# Minibinder edits against a transposase zinc-ribbon domain-containing protein

The target is a transposase zinc-ribbon domain-containing protein from Cyanobacteriota.

Target sequence: MSHKNDNYLARLEQIRWGKYPQCPYCQSTHSRRLKKERRYQCNECFTSYSVTVGTLFHKTHVDLEKWVLAIYLVLNPPERISVRQLAKKIGVNKNTASYMIARIRQAMTKEADLLQRLVEIEFE

Starting minibinder sequence: MFSPSERELARERAEEAEYHARQIEEFYREVEGEGMPEDELRLLALALEYVQALAVLYRAIESGTEEEYQAALAVYQRANKVHNDALDAE

Structure prediction before any mutation:
């Protein structure tokens, strides 16, 4: 992961958790930080996690900076952005852009506040 | 036949395509029946078929026979055309 990716993870942690990691599986605030940056192991259920669990970013190989730009572009159109337009603007292939658009639109039904806060921080 | 460096690159690309295909498939199963419009579900399914065909093609480049490569290339070309046609109709 790049240093820019760490900045976006830190923003996600602040938005979702604030000061203390919270296990997404058992809700415990008792975790230890792992060697891999911004990963944690729960001391209660022993599952490792990051702030991305339960979000559209979970297990993604696409850089988070590209995700945040994609969210901004999908949310702030003068008109509906096409798959090909998104692919060109953020530098991903067409199948990745197809997936990202669908995922962002579905996330607006359940995570709209997270998406809006991410774009406000980056683009305001 | 492909060189050792071309085969190693194909292995890496196959692994990434397989991972991407699993992500698309998991998402498709999560959202089918959840009210996603049929045209969006179809586009997502076509993206999945394309990525699956791409993964098979890269595996054939990595370690397949010429016959396996030609078969995988044909499947990839059809899936790519169908996906492109759907994107162009958007």
């Amino acid at each position: 992961m790049s240093h820019k990716n760490d900045n976006y993870l830190a923003r996600l942690e602040q938005i979702r958790w604030g000061k203390y990691p919270q296990c997404p599986y058992c809700q415990s605030t008792h975790s230890r930080r792992l060697k891999k940056e911004r990963r944690y192991q729960c001391n209660e259920c022993f599952t490792s996690y990051s702030v991305t669990v339960g979000t559209l970013f979970h297990k993604t190989h696409v850089d988070l900076e590209k995700w945040v730009l994609a969210i901004y572009l999908v949310l702030n159109p003068p008109e509906r952005i096409s798959v090909r337009q998104l692919a060109k603007k953020i530098g991903v292939n067409k199948n990745t852009a197809s997936y990202m658009i669908a995922r962002i639109r579905q996330a607006m039904t359940k995570e709209a506040d997270l998406l809006q806060r991410l774009v406000e921080i980056e683009f305001e | 036949m492909f060189s050792p460096s071309e085969r190693e690159l194909a292995r890496e690309r196959a692994e990434e395509a397989e991972y991407h295909a699993r992500q698309i498939e998991e998402f498709y199963r999560e959202v089918e029946g959840e009210g996603m419009p049929e045209d969006e579900l179809r586009l997502l399914a076509l993206a999945l078929e394309y990525v699956q065909a791409l993964a098979v093609l890269y595996r054939a480049i990595e370690s397949g026979t010429e016959e396996e490569y030609q078969a995988a290339l044909a499947v990839y070309q059809r899936a790519n055309k169908v996906h492109n046609d759907a994107l162009d109709a958007e």

All structures and binding effects described here are computed, and none has been confirmed by experiment.

## Trial 1: Q23S+L44V+N84Q+L87F

Q23S+L44V+N84Q+L87F is predicted to impair binding relative to the starting design. In that design, binder Q23 on helix 1 hydrogen-bonds to the backbone of target K59, and L44 on helix 2 rests against target Y99. On helix 3, N84 hydrogen-bonds to target R84 and K94, while L87 lies against those residues and V83. The variant has no reliably modelled binding mode, so the loss cannot be assigned to any one edit. The starting design is retained.

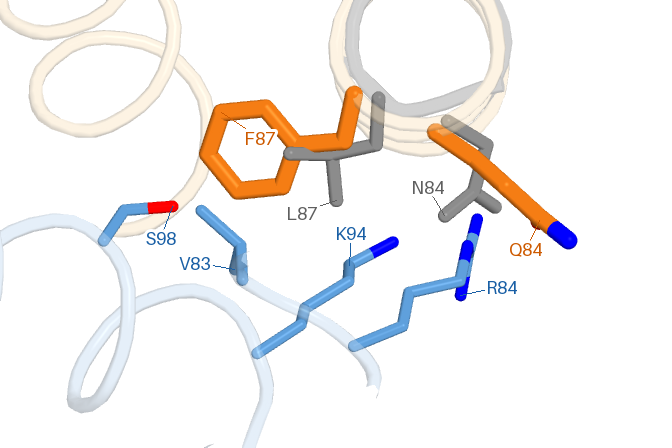
L87F and N84Q overlaid on the earlier pose near target V83, R84 and K94, with old side chains in gray, new ones in orange and target residues in blue. These views use one predicted model apiece and draw its polar contacts as dashes; some don't hold up in repeat predictions, and the text doesn't count them.

## Trial 2: Q23T+F27L

It seems that Q23T+F27L, when placed in the starting design, is unfavorable to predicted binding. Binder F27 on helix 1 spreads its ring across target Y99, A102, R103 and Q106. Leucine offers less surface, and threonine may be too short to reach the target backbone as Q23 does. Both explanations are inferences, since the variant's placement is uncertain. Neither edit is kept.

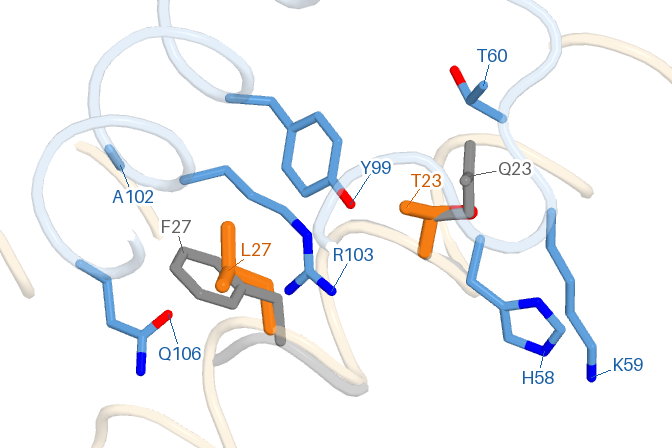
F27L and Q23T overlaid on the earlier pose near target K59, Y99, A102, R103 and Q106.

## Trial 3: L43M+L44R

The L43M+L44R variant's predicted engagement with the target fades. Binder L43 on helix 2 makes no consistent contact, whereas its neighbor L44 touches target Y99. Arginine would bring a positive charge to that hydrophobic contact, near target R103. This is a plausible cost, but no dependable complex is obtained to test it, and the pair is dropped.

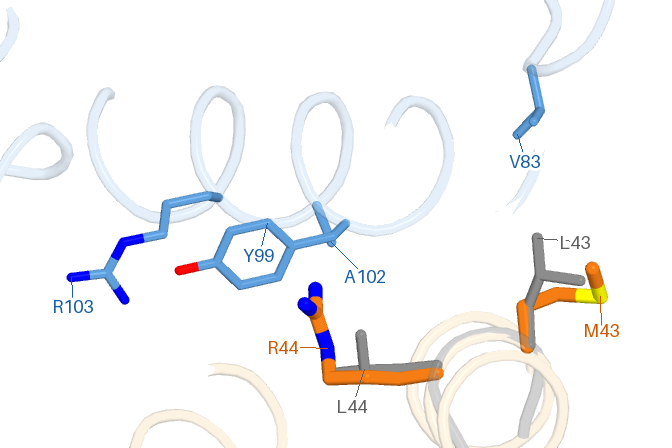
L44R and L43M overlaid on the earlier pose near target V83, Y99, A102 and R103.

## Trial 4: Y19D+E90L

In the presence of Y19D+E90L, modelled binding appears diminished. Binder Y19 on helix 1 hydrogen-bonds to the backbone of target K59 and lies against K59 and H61, while the C-terminal E90 touches target S82. Aspartate has neither the reach nor the flat surface of tyrosine. The variant's pose is unresolved, and the two effects cannot be separated. The starting design stays in place.

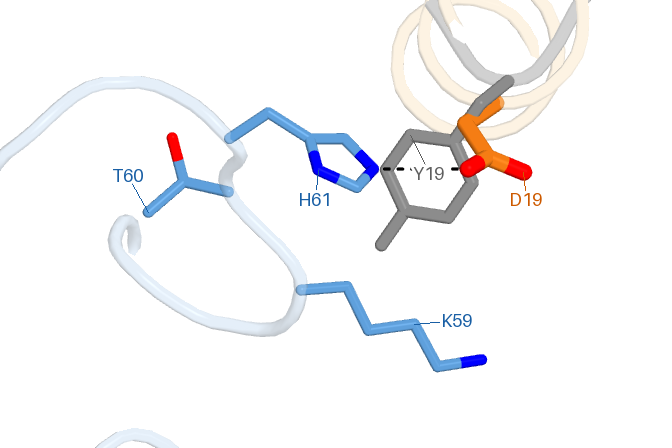
Y19D beside target K59, T60 and H61.

## Trial 5: I24M+D88A

For the I24M+D88A variant, the computed strength of binding shrinks. Binder I24 on helix 1 contacts target Y99, and D88 on helix 3 forms a salt bridge with target R84. Methionine remains hydrophobic but is more flexible, while alanine cannot pair with arginine. Either change could matter, and the model does not settle on a bound arrangement. Both are discarded.

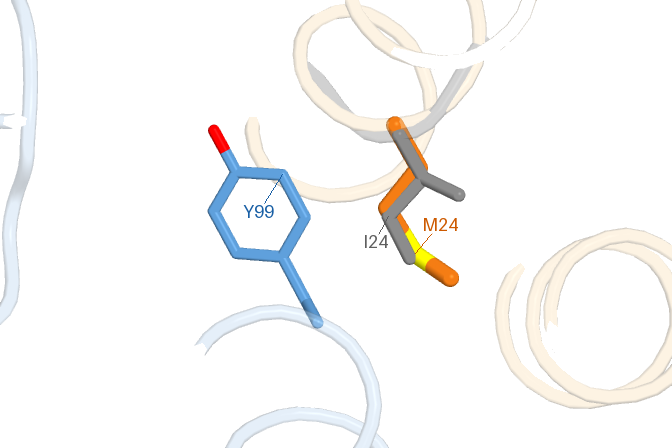
I24M overlaid on the earlier pose beside target Y99.

## Trial 6: F27W+L87M

F27W+L87M counts as a setback for predicted binding. The edits keep both positions hydrophobic but reshape the side chains that meet the target's Y99 helix and its V83/R84/K94 patch, respectively. The binder again cannot be placed with confidence. Shape may therefore matter as well as hydrophobicity at one or both sites. The pair is not adopted.

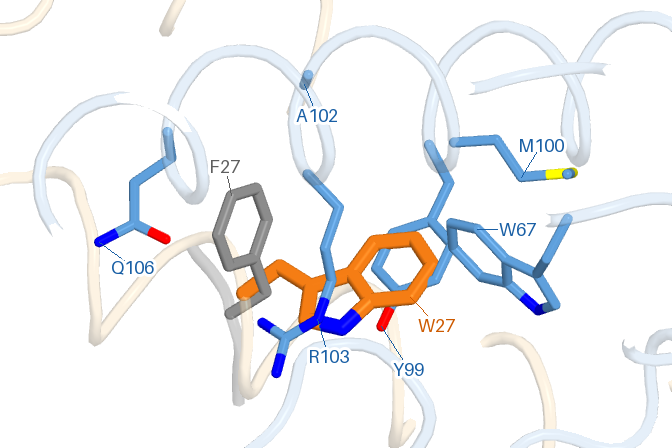
F27W overlaid on the earlier pose near target Y99, A102, R103 and Q106.

## Trial 7: N84D

N84D is predicted to improve binding greatly. The neutral amide of binder N84 hydrogen-bonds to target R84 and K94. Aspartate is nearly the same size but negatively charged, and it forms salt bridges with both, along with a backbone hydrogen bond involving target R84. The gain belongs to this edit alone and probably comes from adding a complementary charge where the shape already fits. This variant becomes the best design so far.

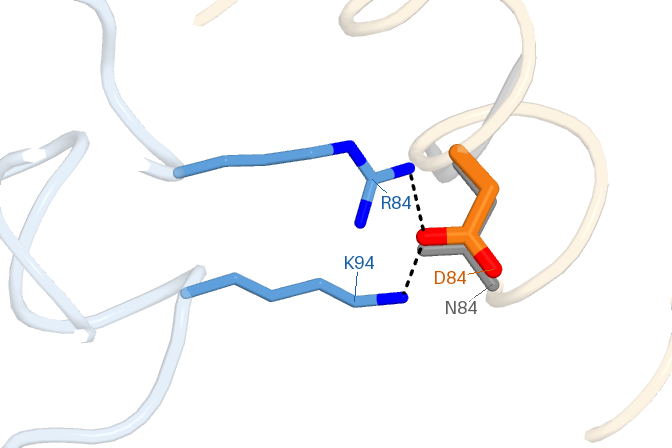
N84D beside target R84 and K94.

## Trial 8: V51F+V82A

It seems that V51F+V82A, added to the best design so far, is favorable to predicted binding. Binder position 51 on helix 2 contacts target N95 before and after, now with a broader aromatic surface. Position 82 on helix 3 has no persistent contact in either form.

Elsewhere, binder H83 gains a hydrogen bond to target N95, while H20 loses its bond to that residue and its contact with target Y99. The phenylalanine is the more obvious source of the improvement, but it is not tested alone. Both edits are carried forward.

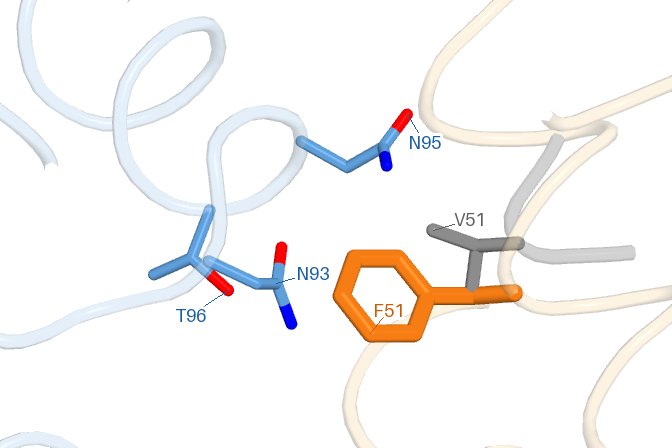
V51F beside target N93, N95 and T96.

## Trial 9: D39P

The D39P variant's predicted engagement with the target remains steady. Binder position 39 lies at the start of helix 2 and makes no sustained target contact as either residue. Proline is often tolerated in the first turn of a helix, which may explain the lack of a penalty. The edit is not kept.

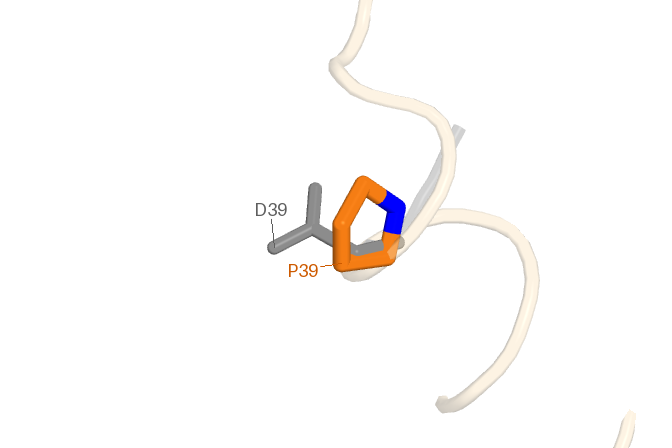
D39P, with no target residue close enough to be drawn.

## Trial 10: E32K+Y50L

In the presence of E32K+Y50L, computed binding appears unaffected. Binder position 32 on helix 1 stays out of regular contact with the target despite the charge reversal. On helix 2, L50 rests against target N95 as the tyrosine does, although the hydrogen bond from binder H83 to that residue disappears. The best design so far is unchanged.

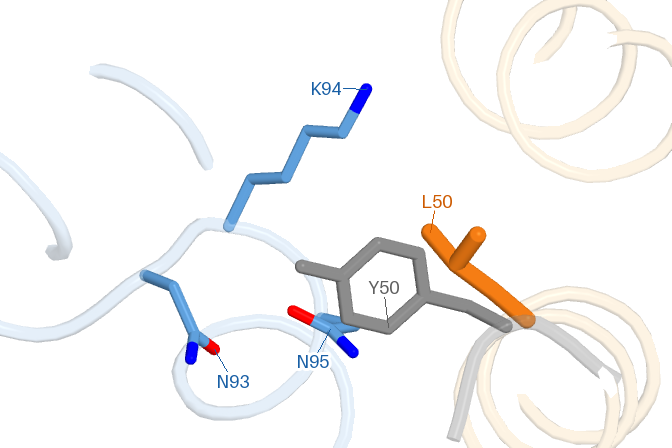
Y50L beside target N93, K94 and N95.

## Trial 11: E40Q+L46F+D84E+D88I

For the E40Q+L46F+D84E+D88I variant, the predicted strength of binding shrinks sharply. On binder helix 2, E40 forms salt bridges with target R80 and R105, which neutral glutamine only grazes. Position 46 is in marginal contact with target N95 either way.

On helix 3, the longer E84 keeps the salt bridge to target R84 but loses the one to K94 and the backbone hydrogen bond. I88 gives up its predecessor's pairing with target R84, and binder Q23 also loses its bond to the target K59 backbone. The combined loss of charge pairs probably explains the decline, though individual shares are unknown. All four edits are dropped.

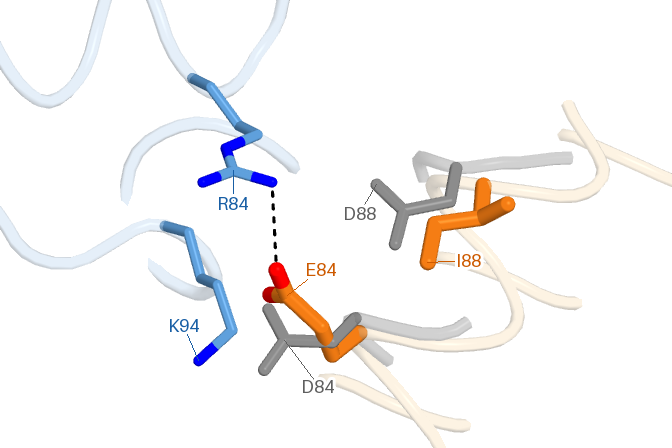
D84E and D88I beside target R84 and K94.

## Trial 12: E16Q+Y50F+E66K+H83F

E16Q+Y50F+E66K+H83F rates as a loss for modelled binding. Binder E16 on helix 1 touches and hydrogen-bonds to target H61, whereas Q16 has no lasting contact. F83 on helix 3 sits against target K94, N95 and S98 but cannot make the histidine's hydrogen bonds to the latter two. Binder D84 also loses its backbone hydrogen bond with target R84.

F50 preserves the contact with target N95, and position 66 stays clear of the interface. The missing polar interactions are thus the likeliest cause, and the variant is set aside.

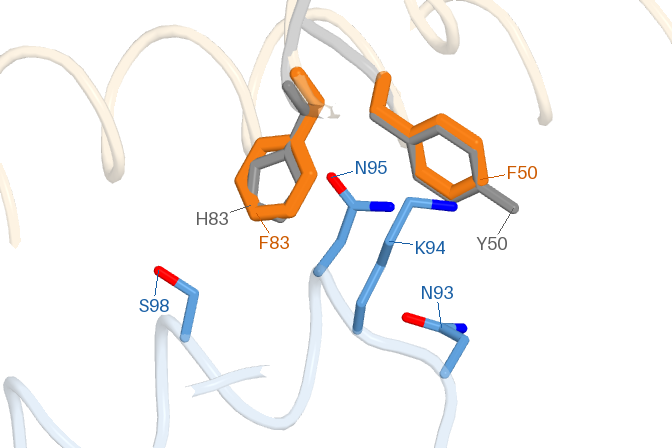
H83F and Y50F beside target N93, K94, N95 and S98.

## Trial 13: R22E+F51V+H83N+D84N

R22E+F51V+H83N+D84N is predicted to impair binding severely. Two of these edits reverse earlier changes: binder V51 no longer holds contact with target N95, and N84 only brushes target R84 and K94. N83 loses the histidine's hydrogen bonds and scarcely reaches target N95. Binder E16 also disengages from target H61, while position 22 has no stable contact before or after. The result agrees with the value of D84 seen in trial 7, without isolating it. Nothing is carried forward.

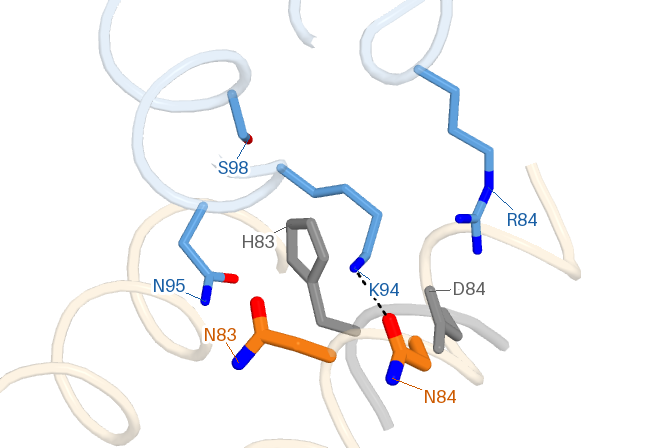
H83N and D84N beside target R84, K94, N95 and S98.

## Trial 14: Y50L+K81R

It seems that Y50L+K81R is inconsequential for predicted binding. Binder L50 again contacts target N95, and the conservative change at position 81 on helix 3 creates no consistent contact. Binder N80 gains a backbone hydrogen bond with target K94, while H83 loses its bond to target N95. The best design so far is retained.

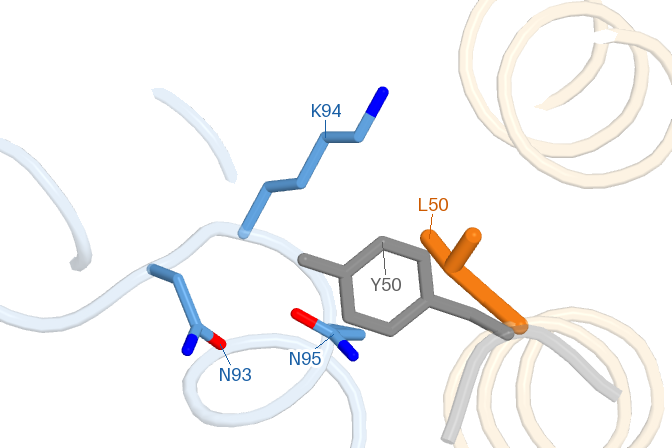
Y50L beside target N93, K94 and N95.

## Trial 15: E16P+F27M+L44F+L87I

The E16P+F27M+L44F+L87I variant's predicted engagement with the target fades markedly. Proline removes the binder side chain that bonds to target H61 and may distort the middle of helix 1. The other edits reshape the contacts around target Y99 and at the V83/R84/K94 patch. With no trustworthy pose, the damage cannot be localized, and the edits are discarded.

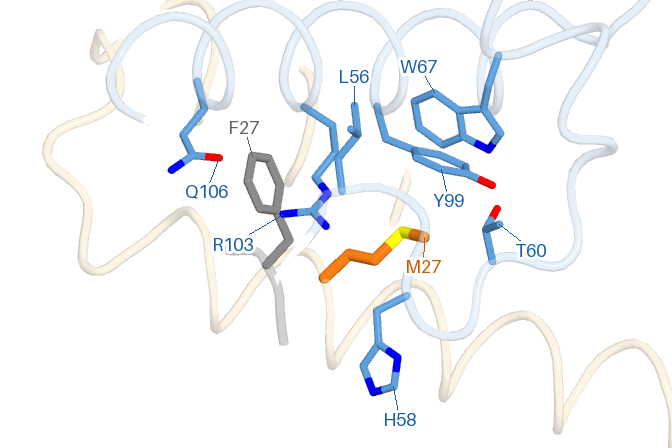
F27M near target H58, T60, Y99, R103 and Q106.

## Trial 16: N80D

In the presence of N80D, computed binding appears unaffected. On binder helix 3, the hydrogen bond from N80 to target K94 becomes a salt bridge. The same substitution brings a large predicted gain at binder position 84, so a new charge pair does not guarantee a benefit. One possible reason is that binder D84 already pairs with this lysine. The edit is not kept.

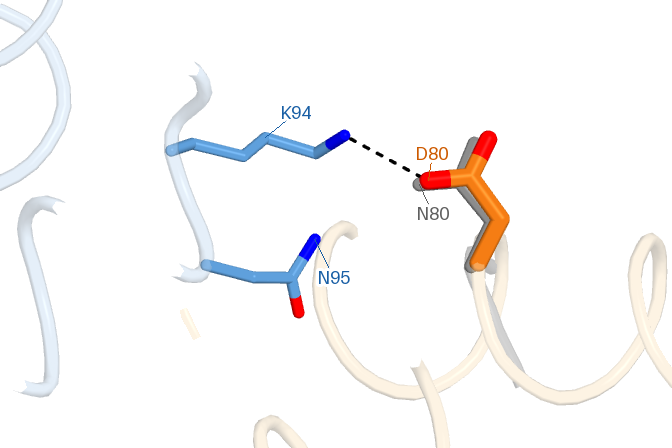
N80D beside target K94 and N95.

## Trial 17: Y50L

For the Y50L variant, the predicted strength of binding persists. Tested alone, binder L50 maintains the contact with target N95, and binder H83 again loses its hydrogen bond to that residue. Neither the aromatic ring nor that bond appears essential in this background. The best design so far keeps its tyrosine.

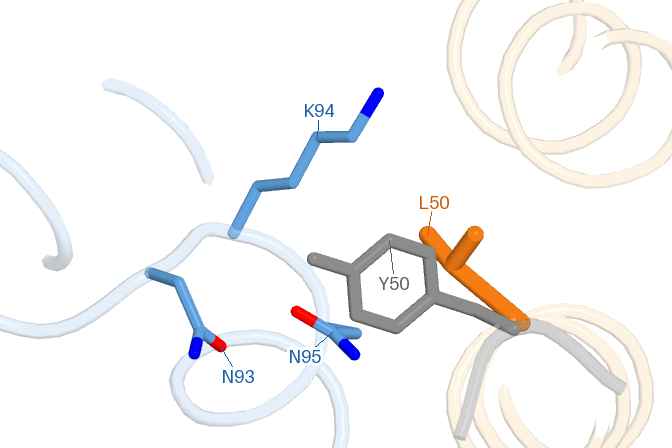
Y50L beside target N93, K94 and N95.

## Trial 18: H20M+I24V+M36W+Y50L

H20M+I24V+M36W+Y50L counts as a gain for predicted binding. Binder H20 only skims target H61 at this stage, whereas M20 settles against target Y99, which the smaller V24 still contacts. In the loop after helix 1, W36 lies against target A102 and Q106, which methionine hardly reaches. L50 stays on target N95.

Binder E30 gains a hydrogen bond to target Q106, while the E40 salt bridge to target R105 and the H83 bond to target N95 are lost. Since Y50L alone is neutral, fuller coverage of the target's Y99 helix by M20 and W36 is a reasonable explanation, although neither is isolated. All four edits are kept.

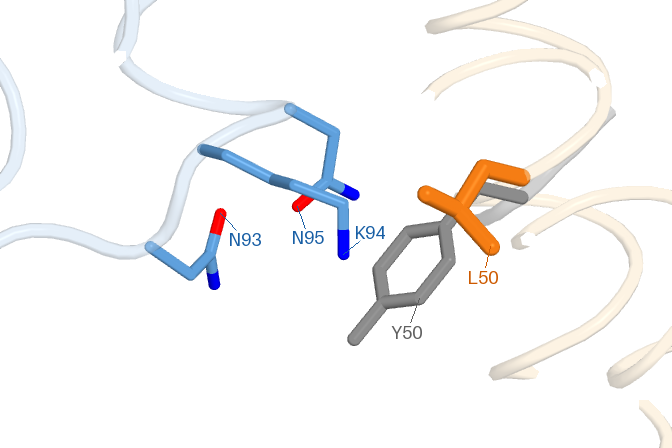
Y50L beside target N93, K94 and N95.

## The final design

The best design overall comes from trial 18 and carries H20M+I24V+M36W+Y50L+V51F+V82A+N84D. Its interface is modelled with confidence, and it is predicted to bind far better than the starting design.

Final sequence: MFSPSERELARERAEEAEYMARQVEEFYREVEGEGWPEDELRLLALALELFQALAVLYRAIESGTEEEYQAALAVYQRANKAHDDALDAE

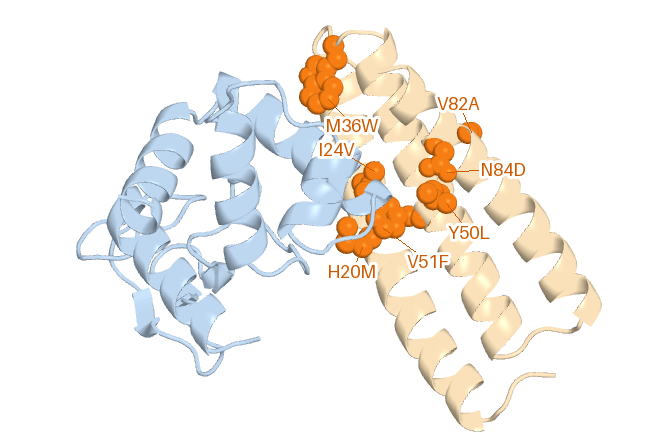
The whole final complex, with the target in pale blue, the binder in pale orange and side chains that differ from the start as orange spheres.

## What the predictions favor for this target

The clearest predicted preference is for a short acidic side chain at binder position 84, bridging target R84 and K94. Binder D88, E40, E30 and E34 add salt bridges to target R84, R80, R103 and K110, respectively. A further acid at binder position 80 brings no evident benefit.

The predictions also favor hydrophobic coverage of the target helix from N95 to Q106. Binder M20, V24, F27 and L44 gather around target Y99, W36 covers target A102 and Q106, and F51 meets target N95 and T96. Binder position 50 accepts tyrosine or leucine, and L87 covers the target's V83/R84/K94 patch. Polar contacts complete the interface: binder E16, Y19 and Q23 hydrogen-bond to the target's H58–H61 loop, and H83 to target S98.

The modelled outcomes argue against neutralizing the interfacial acids, lengthening binder D84 or removing its hydrogen-bonding neighbor H83. Every variant replacing binder F27, L44 or L87 also fares worse, even with another hydrophobic residue. These cautions come mostly from combined edits, so they are less certain than the preference for aspartate at binder position 84.